Design review: a minibinder against Streptococcus pneumoniae adenylate kinase

Target, adenylate kinase: MNLLIMGLPGAGKGTQAAKIVEQFHVAHISTGDMFRAAMANQTEMGVLAKSYIDKGELVPDEVTNGIVKERLSQDDIKETGFLLDGYPRTIEQAHALDKTLAELGIELEGVINIEVNPDSLLERLSGRIIHRVTGETFHKVFNPPVDYKEEDYYQREDDKPETVKRRLDVNIAQGEPIIAHYRAKGLVHDIEGNQDINDVFSDIEKVLTNLK

Starting binder, 93 residues: GPEEVIDNYLTDYENGEADEEYLFKAIKSLFPDDAEAQDEFLYAGSVLDQLRVFLKHLGYMMREFDPEFAKLSDEEIEELIERMIEEHERRRQ

In silico complex, binder last:
Amino acid sequence: MNLLIMGLPGAGKGTQAAKIVEQFHVAHISTGDMFRAAMANQTEMGVLAKSYIDKGELVPDEVTNGIVKERLSQDDIKETGFLLDGYPRTIEQAHALDKTLAELGIELEGVINIEVNPDSLLERLSGRIIHRVTGETFHKVFNPPVDYKEEDYYQREDDKPETVKRRLDVNIAQGEPIIAHYRAKGLVHDIEGNQDINDVFSDIEKVLTNLK
Amino acid sequence: GPEEVIDNYLTDYENGEADEEYLFKAIKSLFPDDAEAQDEFLYAGSVLDQLRVFLKHLGYMMREFDPEFAKLSDEEIEELIERMIEEHERRRQ
Repeated sequence: MNLLIMGLPGAGKGTQAAKIVEQFHVAHISTGDMFRAAMANQTEMGVLAKSYIDKGELVPDEVTNGIVKERLSQDDIKETGFLLDGYPRTIEQAHALDKTLAELGIELEGVINIEVNPDSLLERLSGRIIHRVTGETFHKVFNPPVDYKEEDYYQREDDKPETVKRRLDVNIAQGEPIIAHYRAKGLVHDIEGNQDINDVFSDIEKVLTNLK
Repeated sequence: GPEEVIDNYLTDYENGEADEEYLFKAIKSLFPDDAEAQDEFLYAGSVLDQLRVFLKHLGYMMREFDPEFAKLSDEEIEELIERMIEEHERRRQ
């Protein structure tokens, strides 16, 4: 079973990825782990990636794609399948993945897209308030103070809705072309992420069981 | 070494090359599946704070395959980052 998992920060992607790996016994292909392994083992692409990092430079997509190809070429992938996590992150990487899978004779069977309403995420991430006098921390919705008066509380700049929303918008904009690419291939399964963790996994399990 | 790697990113920051968009790409490239790093980056209050988050996690990762980073504890990595930031600020005055 050969899968991608996608979702915004805070959507619970990591928790669900761990449950998928445990139940369906696929190889969890984490991009971070692939970089670490490639560099530790001094593979051709690992050495090249380290050279960019040492110089204070971004690792080019070509090198990242090479590390992914090195990992997907391993024999264990043919036996277990995979869950690819954190890649692709650009449309160029998505095209490179298509080419790599075709070269290896591997079919991608599904993309699990964990959706959470951005407004719901914004509310959760930006609701923290701090009492100006006591320094006590509350949440406007999930842990409100008893006698709330706006002038008695403040938010840190990084918790303010405008800052968090701008950063979420960047994440959404980067993900949209990638999701659209796989949706055009009929591979995307949208999962409602604003549920209890076990209910989210139950929905995923139904999708994955039907792919068998 | 660790000082040289950190210095390169700080220089990029000072030159205006390591802005929020750059650091967002960097953190997503190396730590796309690290929930802690992503949350810390999301909540960082400034571009410099975003750089601190990135350099911290980079230093932790580099210990796995760079012998000079491997000598450093979590606290020593964080202290080195802050010392290098202070040195760069001093040079700009």

The site has two flanks. On one, binder helices 1, 2 and 4 meet target residues from Phe35 to Leu58. On the other, helices 2 and 3 meet target Leu125 and the helix bearing Arg166, Arg167 and Asn171. Between them, a binder loop reaches target Ser30, Gly86 and Arg89.

All interfaces here are modelled, and their binding effects are predicted rather than measured. Each design is made from the best so far, the incumbent, and compared with it.

1. This design combines K25F, Y43W and E64W. In the starting binder, Lys25 rests on target Leu58, Tyr43 touches Leu125 and hydrogen-bonds to its backbone, and Glu64 forms a salt bridge with Arg36. The predicted consequence is much worse binding. No reliable pose emerges, so the contacts cannot explain the loss, though the added aromatic bulk may be hard to accommodate.

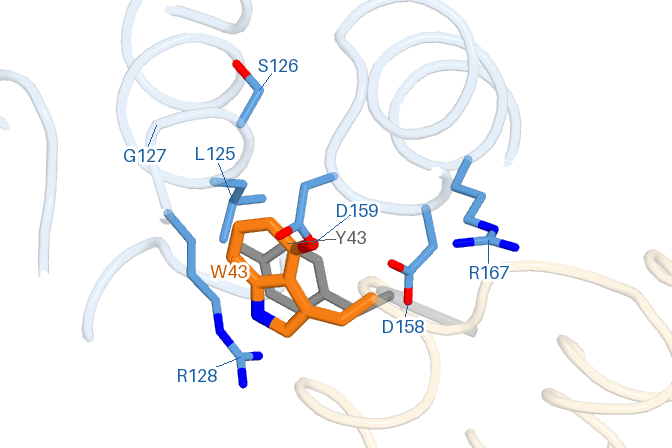
Y43W near target Leu125, Arg128 and Asp159, with the old side chain gray, the new one orange and target residues blue. Throughout, dashed lines are the polar contacts of just the one model drawn; a bond that most other predictions lack is treated as absent in the text.

2. Y22V, L42W and F65H alter both flanks. Binder Tyr22 meets target Leu58 and the Gly56 backbone, Leu42 lies against Leu125 and Arg167, and Phe65 covers Met39, Ala40 and Lys50. The computed verdict is strongly detrimental, and the binder's placement becomes uncertain. Tryptophan might crowd the space that leucine fills, but no single substitution can be blamed.

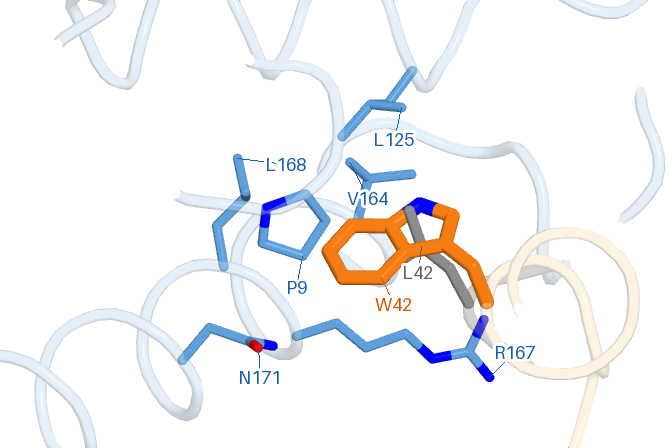
L42W among target Leu125, Val164, Arg167 and Leu168.

3. Y9Q, E20V and F65V come together. Binder Tyr9 touches target Gly56 and hydrogen-bonds to the Ile53 backbone, Glu20 pairs with Arg166 and Arg167, and Phe65 covers the Met39 patch. Introducing them sharply lowers predicted affinity. There is no dependable pose to inspect; removing the acid that faces the arginines is one plausible cost.

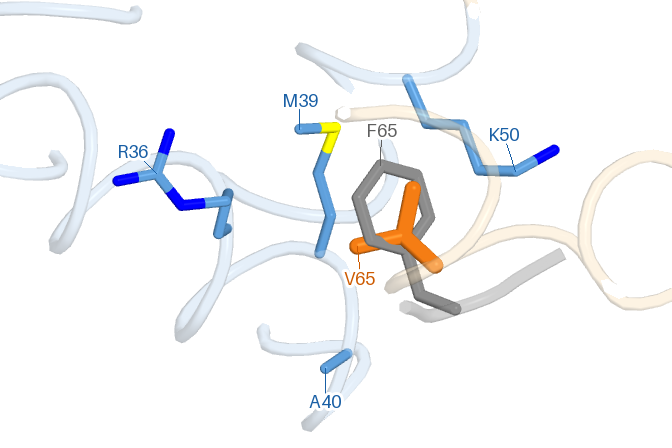
F65V beside target Arg36, Met39, Ala40 and Lys50.

4. S29Q lengthens a helix 2 serine that only grazes target Phe35, Val59, Thr64 and Arg89. The predicted binding call is a gain, and this design becomes the incumbent. Binder Gln29 packs against Phe35, Val59 and Arg89 and hydrogen-bonds to the Val59 backbone. Glutamine probably fills space that serine leaves open while finding a partner for its amide.

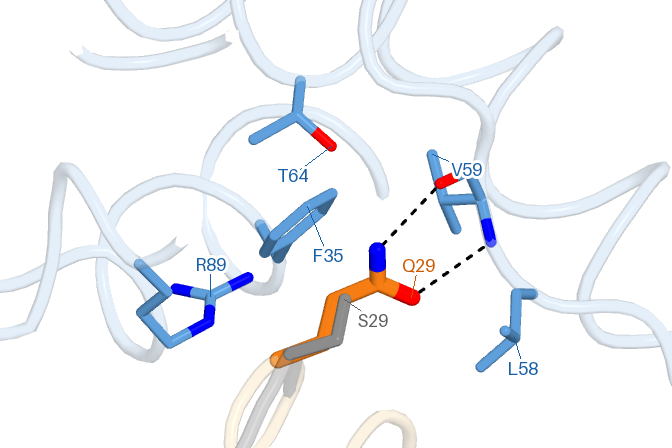
S29Q with target Phe35, Val59, Thr64 and Arg89.

5. The substitutions are Y9F, F24T and D33E. Binder Tyr9 bonds to the target Ile53 backbone, and Phe24 leans on Asn171 and Gln174. The binder's loop Asp33 bonds to target Ser30, near the target's own Asp33. With these changes, the binder is expected to outbind the incumbent, and all three carry forward. Glu33 keeps the Ser30 bond and adds one to the target Gly32 backbone, though the like charge remains close. Phe9 retains its Gly56 contact without the Ile53 bond, and Thr24 makes little contact. The acid's longer reach may help, as may withdrawing a ring from polar neighbours, but their shares cannot be separated.

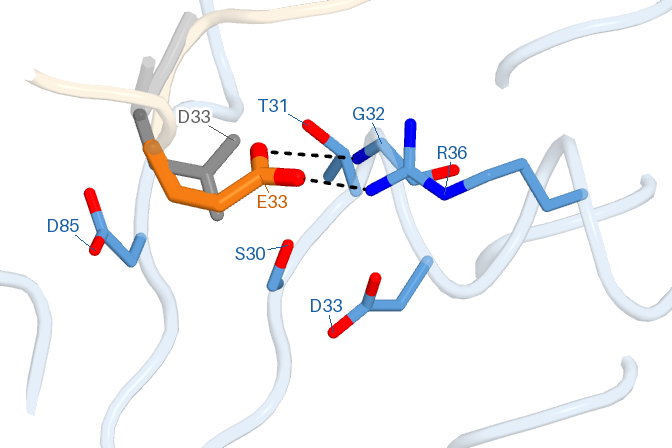
Binder D33E near target Ser30, Gly32, Asp33 and Arg36.

6. This design carries F9Y, M61F and E78D. Binder Phe9 sits on target Gly56, Met61 lies against Arg36 and Met39, and Glu78 in helix 6 has no lasting target contact. Modelled binding holds about level, so the incumbent stays. Tyr9 regains the Ile53 bond and Phe61 keeps methionine's partners, while binder Glu33 loses its bond to Ser30. Small gains and losses may cancel.

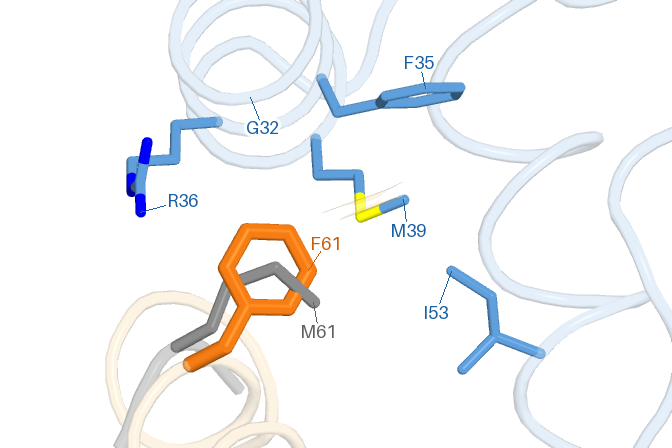
M61F beside target Phe35, Arg36 and Met39.

7. Y43R replaces a helix 3 tyrosine that now rests on target Leu125 and Arg128. The computed verdict is inconsequential, and the incumbent stands. Binder Arg43 bonds to the Leu125 backbone and forms a salt bridge with target Asp159. It also brings positive charge near Arg128, which may offset that pairing.

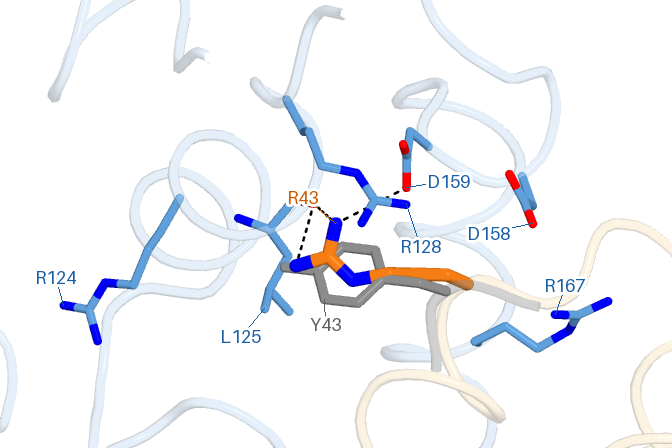
Y43R among target Leu125, Arg128, Asp158 and Asp159.

8. N8Y, D49Y and M61V change helices 1 and 4. Binder Asn8 bonds to the target Asp54 backbone and touches Lys55, Asp49 has no stable target partner, and Met61 contacts Arg36 and Met39. Introducing the set greatly lowers predicted affinity and leaves the pose unresolved. Losing the asparagine's bond or shortening residue 61 could be responsible, but neither is tested alone.

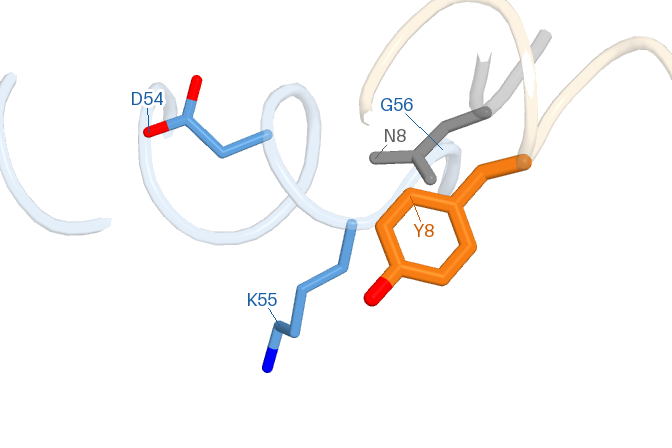
N8Y next to target Asp54, Lys55 and Gly56.

9. Y22M replaces the helix 2 tyrosine that lies on target Leu58 and bonds to the Gly56 backbone. The predicted call is no change, and the incumbent keeps tyrosine. Binder Met22 preserves the Leu58 packing without the hydrogen bond, suggesting that hydrophobic cover is the main job here.

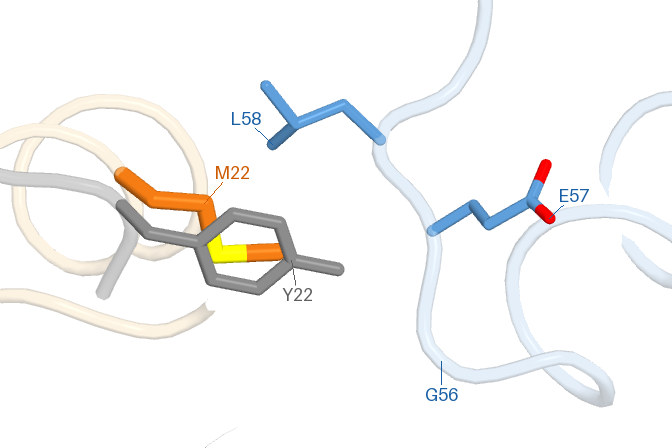
Y22M with target Gly56, Glu57 and Leu58.

10. This design joins D12T, E33S and A44Y. Binder Asp12 skims target Gly56, Glu33 bonds to Ser30 and Gly32, and the Ala44 backbone bonds to Arg167. With this set included, the binder is expected to fall far short of the incumbent. New hydrogen bonds do form: Thr12 to the target Gly56 backbone, Ser33 to Asp85 and Tyr44 to Arg128. However, the Glu33 contacts disappear, and helix 4 loses packing on target Met39, Lys50 and Ile53. The new bonds apparently cannot repay those losses.

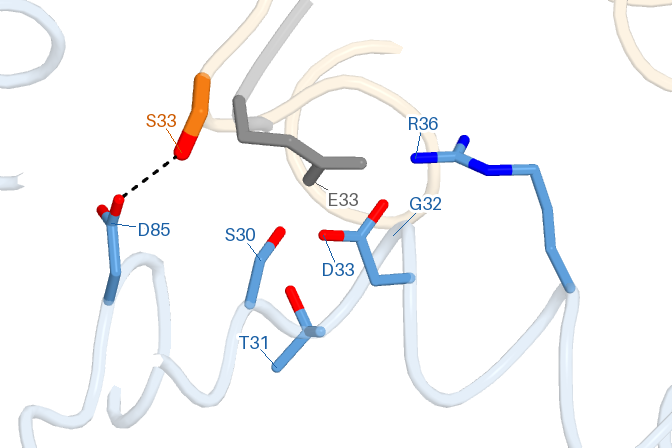
E33S near target Ser30, Gly32 and Asp85.

11. E20Q, E33Q and M62E redistribute charge. Binder Glu20 pairs with target Arg166 and Arg167, Glu33 bonds to Ser30 and Gly32, and Met62 touches Ile53. For this combination, predicted binding worsens greatly. The pose is too uncertain to interpret, although losing salt bridges and placing an acid against isoleucine are both plausible penalties.

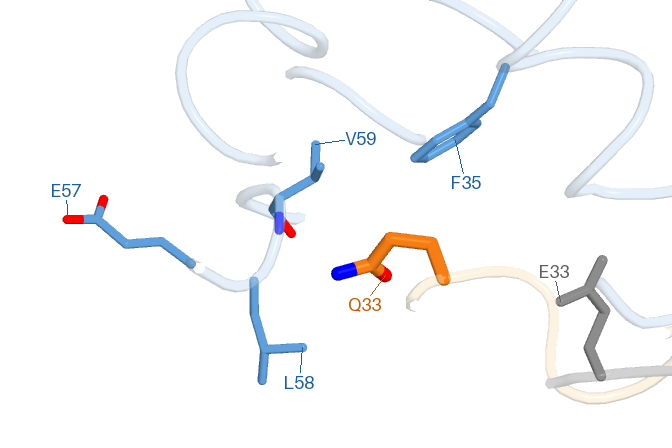
E33Q, with the old binder overlaid on the new pose, near target Phe35, Glu57, Leu58 and Val59.

12. K28N, Y43R and F65V span three helices. Binder Lys28 bonds to target Asn171, Tyr43 rests on Leu125 and Arg128, and Phe65 covers Met39, Ala40 and Lys50. The computed verdict is beneficial, making this the incumbent. Asn28 keeps the Asn171 bond and packs against target Arg89, Arg43 again engages Leu125 and Asp159, and Val65 settles on Arg36, Met39 and Ala40. Since Y43R alone is neutral, the gain probably involves one or both of its companions. The result also suggests that F65V alone does not explain design 3.

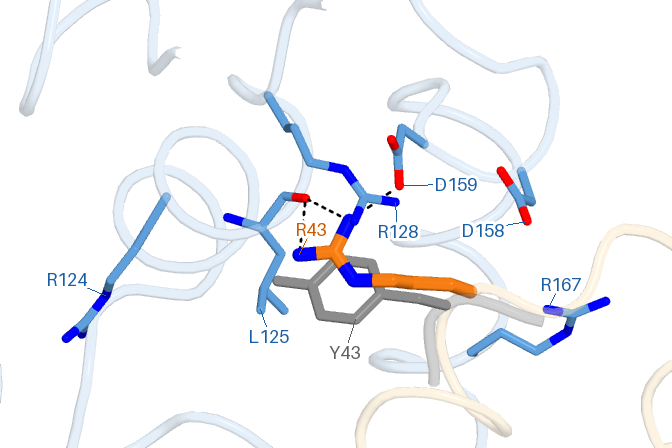
Y43R beside target Leu125, Arg128 and Asp159.

13. P32Y replaces the loop proline that sits against target Gly86. Introducing it leaves predicted affinity about the same, so proline stays. Binder Tyr32 bonds to the target Gly7 backbone and touches Pro9, Lys13, Gly86 and Arg89. Meanwhile, helix 2 loses contacts with target Gly56, Leu58 and Gln174, so the ring may gain its place at the expense of the fit elsewhere.

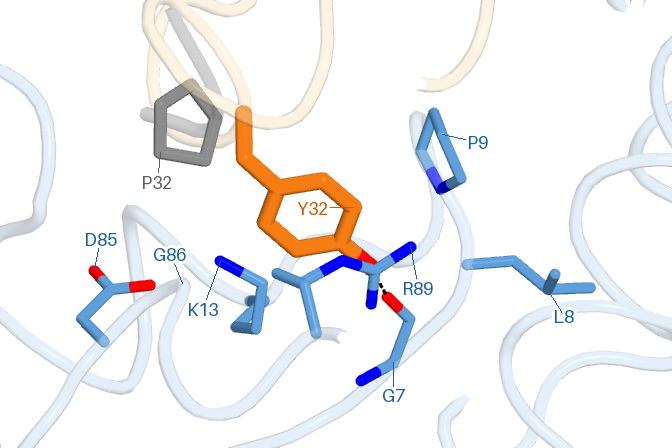
P32Y among target Gly7, Pro9, Lys13, Gly86 and Arg89.

14. E21L changes a helix 2 glutamate whose backbone bonds to target Gln174. The modelled binding call is no change, and the incumbent remains. Binder Leu21 only brushes target Val170 and Gln174, probably burying too little surface to matter.

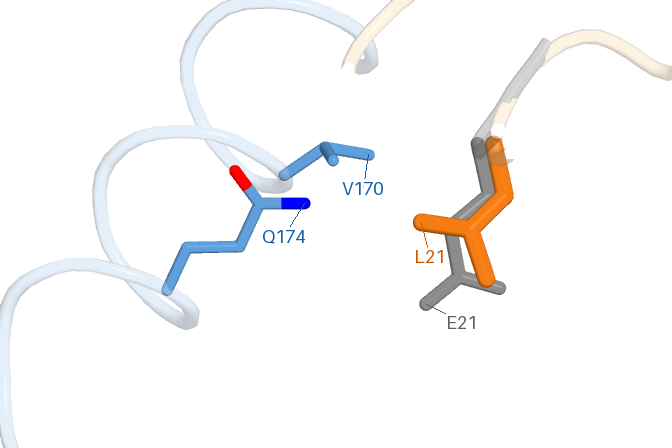
E21L near target Val170 and Gln174.

15. This design combines F9Y, A35E and E64D. Binder Phe9 touches target Gly56, Ala35 in helix 3 has no consistent partner, and Glu64 now scarcely reaches Arg36 and Ala40. The variant is expected to track the incumbent closely and is not kept. Tyr9 restores the bond to target Ile53, Asp64 forms a salt bridge with Arg36, and Glu35 grazes Gly14 and Thr15. Helix 2 loses contacts with target Val170 and Gln174, perhaps balancing these additions.

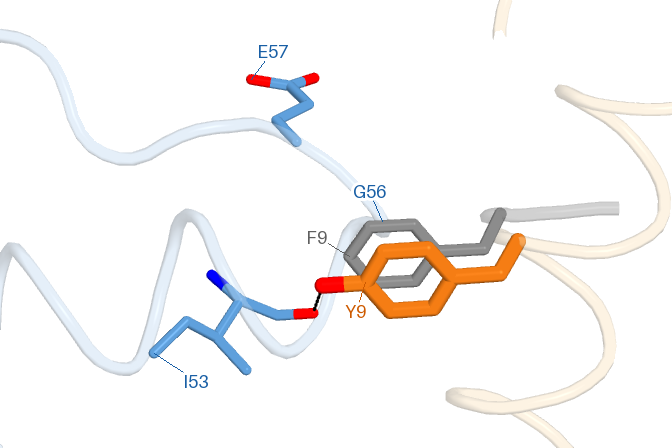
F9Y beside target Ile53, Gly56 and Glu57.

16. F9Y and E64D now accompany D12K. Binder Phe9 lies on target Gly56, Asp12 just reaches it, and Glu64 skims Arg36 and Ala40. The predicted consequence is that binding holds, leaving the incumbent in place. Lys12 packs against target Gly56 and Glu57, and the Ile53 bond and Asp64 salt bridge recur. Binder Glu33 loses its own bridge to Arg36, so that arginine may simply be trading partners.

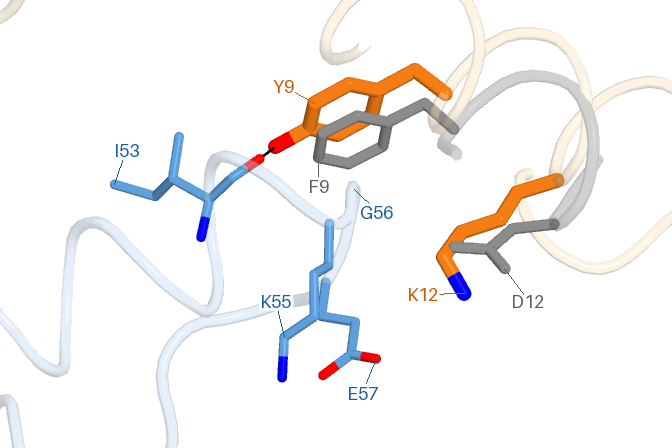
F9Y and D12K with target Ile53, Lys55, Gly56 and Glu57.

Design 12 is the best overall and is predicted to bind far better than the start, with a confidently modelled interface. It carries Y9F, F24T, K28N, S29Q, D33E, Y43R and F65V.

Final sequence: GPEEVIDNFLTDYENGEADEEYLTKAINQLFPEDAEAQDEFLRAGSVLDQLRVFLKHLGYMMREVDPEFAKLSDEEIEELIERMIEEHERRRQ

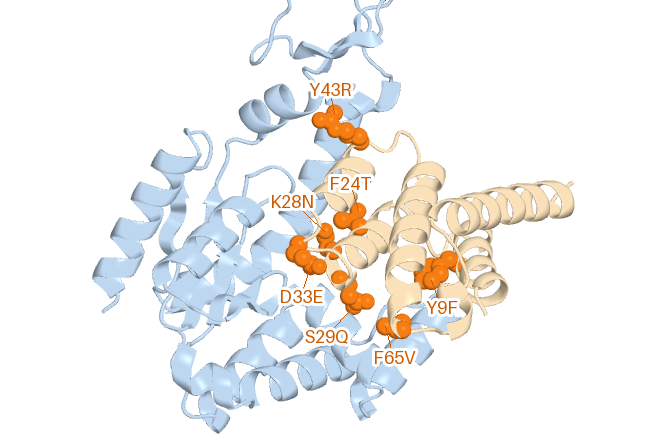
The final complex, with the target pale blue, the binder pale orange and side chains that differ from the start as orange spheres.

The predictions favor hydrophobic cover on both flanks. Binder Leu30, Leu58 and Met62 gather around target Ile53, while Met61 and Val65 cover Arg36 and Met39. Opposite them, binder Leu42 fits among target Leu125, Val164, Arg167 and Leu168. Binder position 9 accepts phenylalanine or tyrosine, and position 22 tyrosine or methionine.

They also favor polar side chains of the right reach. Binder Gln29, bonding to the target Val59 backbone, has the clearest support because it is tested alone. Binder Glu33 at target Ser30, Asn28 at Asn171 and a small residue at position 24 are supported only in combination. An acid at binder position 20, facing target Arg166 and Arg167, appears worth keeping, as does Asn8 at the target Asp54 backbone.

The predictions discourage combinations that neutralize binder Glu20, put charge at position 62, shorten Met61 or add several bulky rings, although these warnings all come from grouped substitutions. An extra hydrogen bond or salt bridge often brings no predicted gain when it comes with a nearby like charge or with lost contacts elsewhere.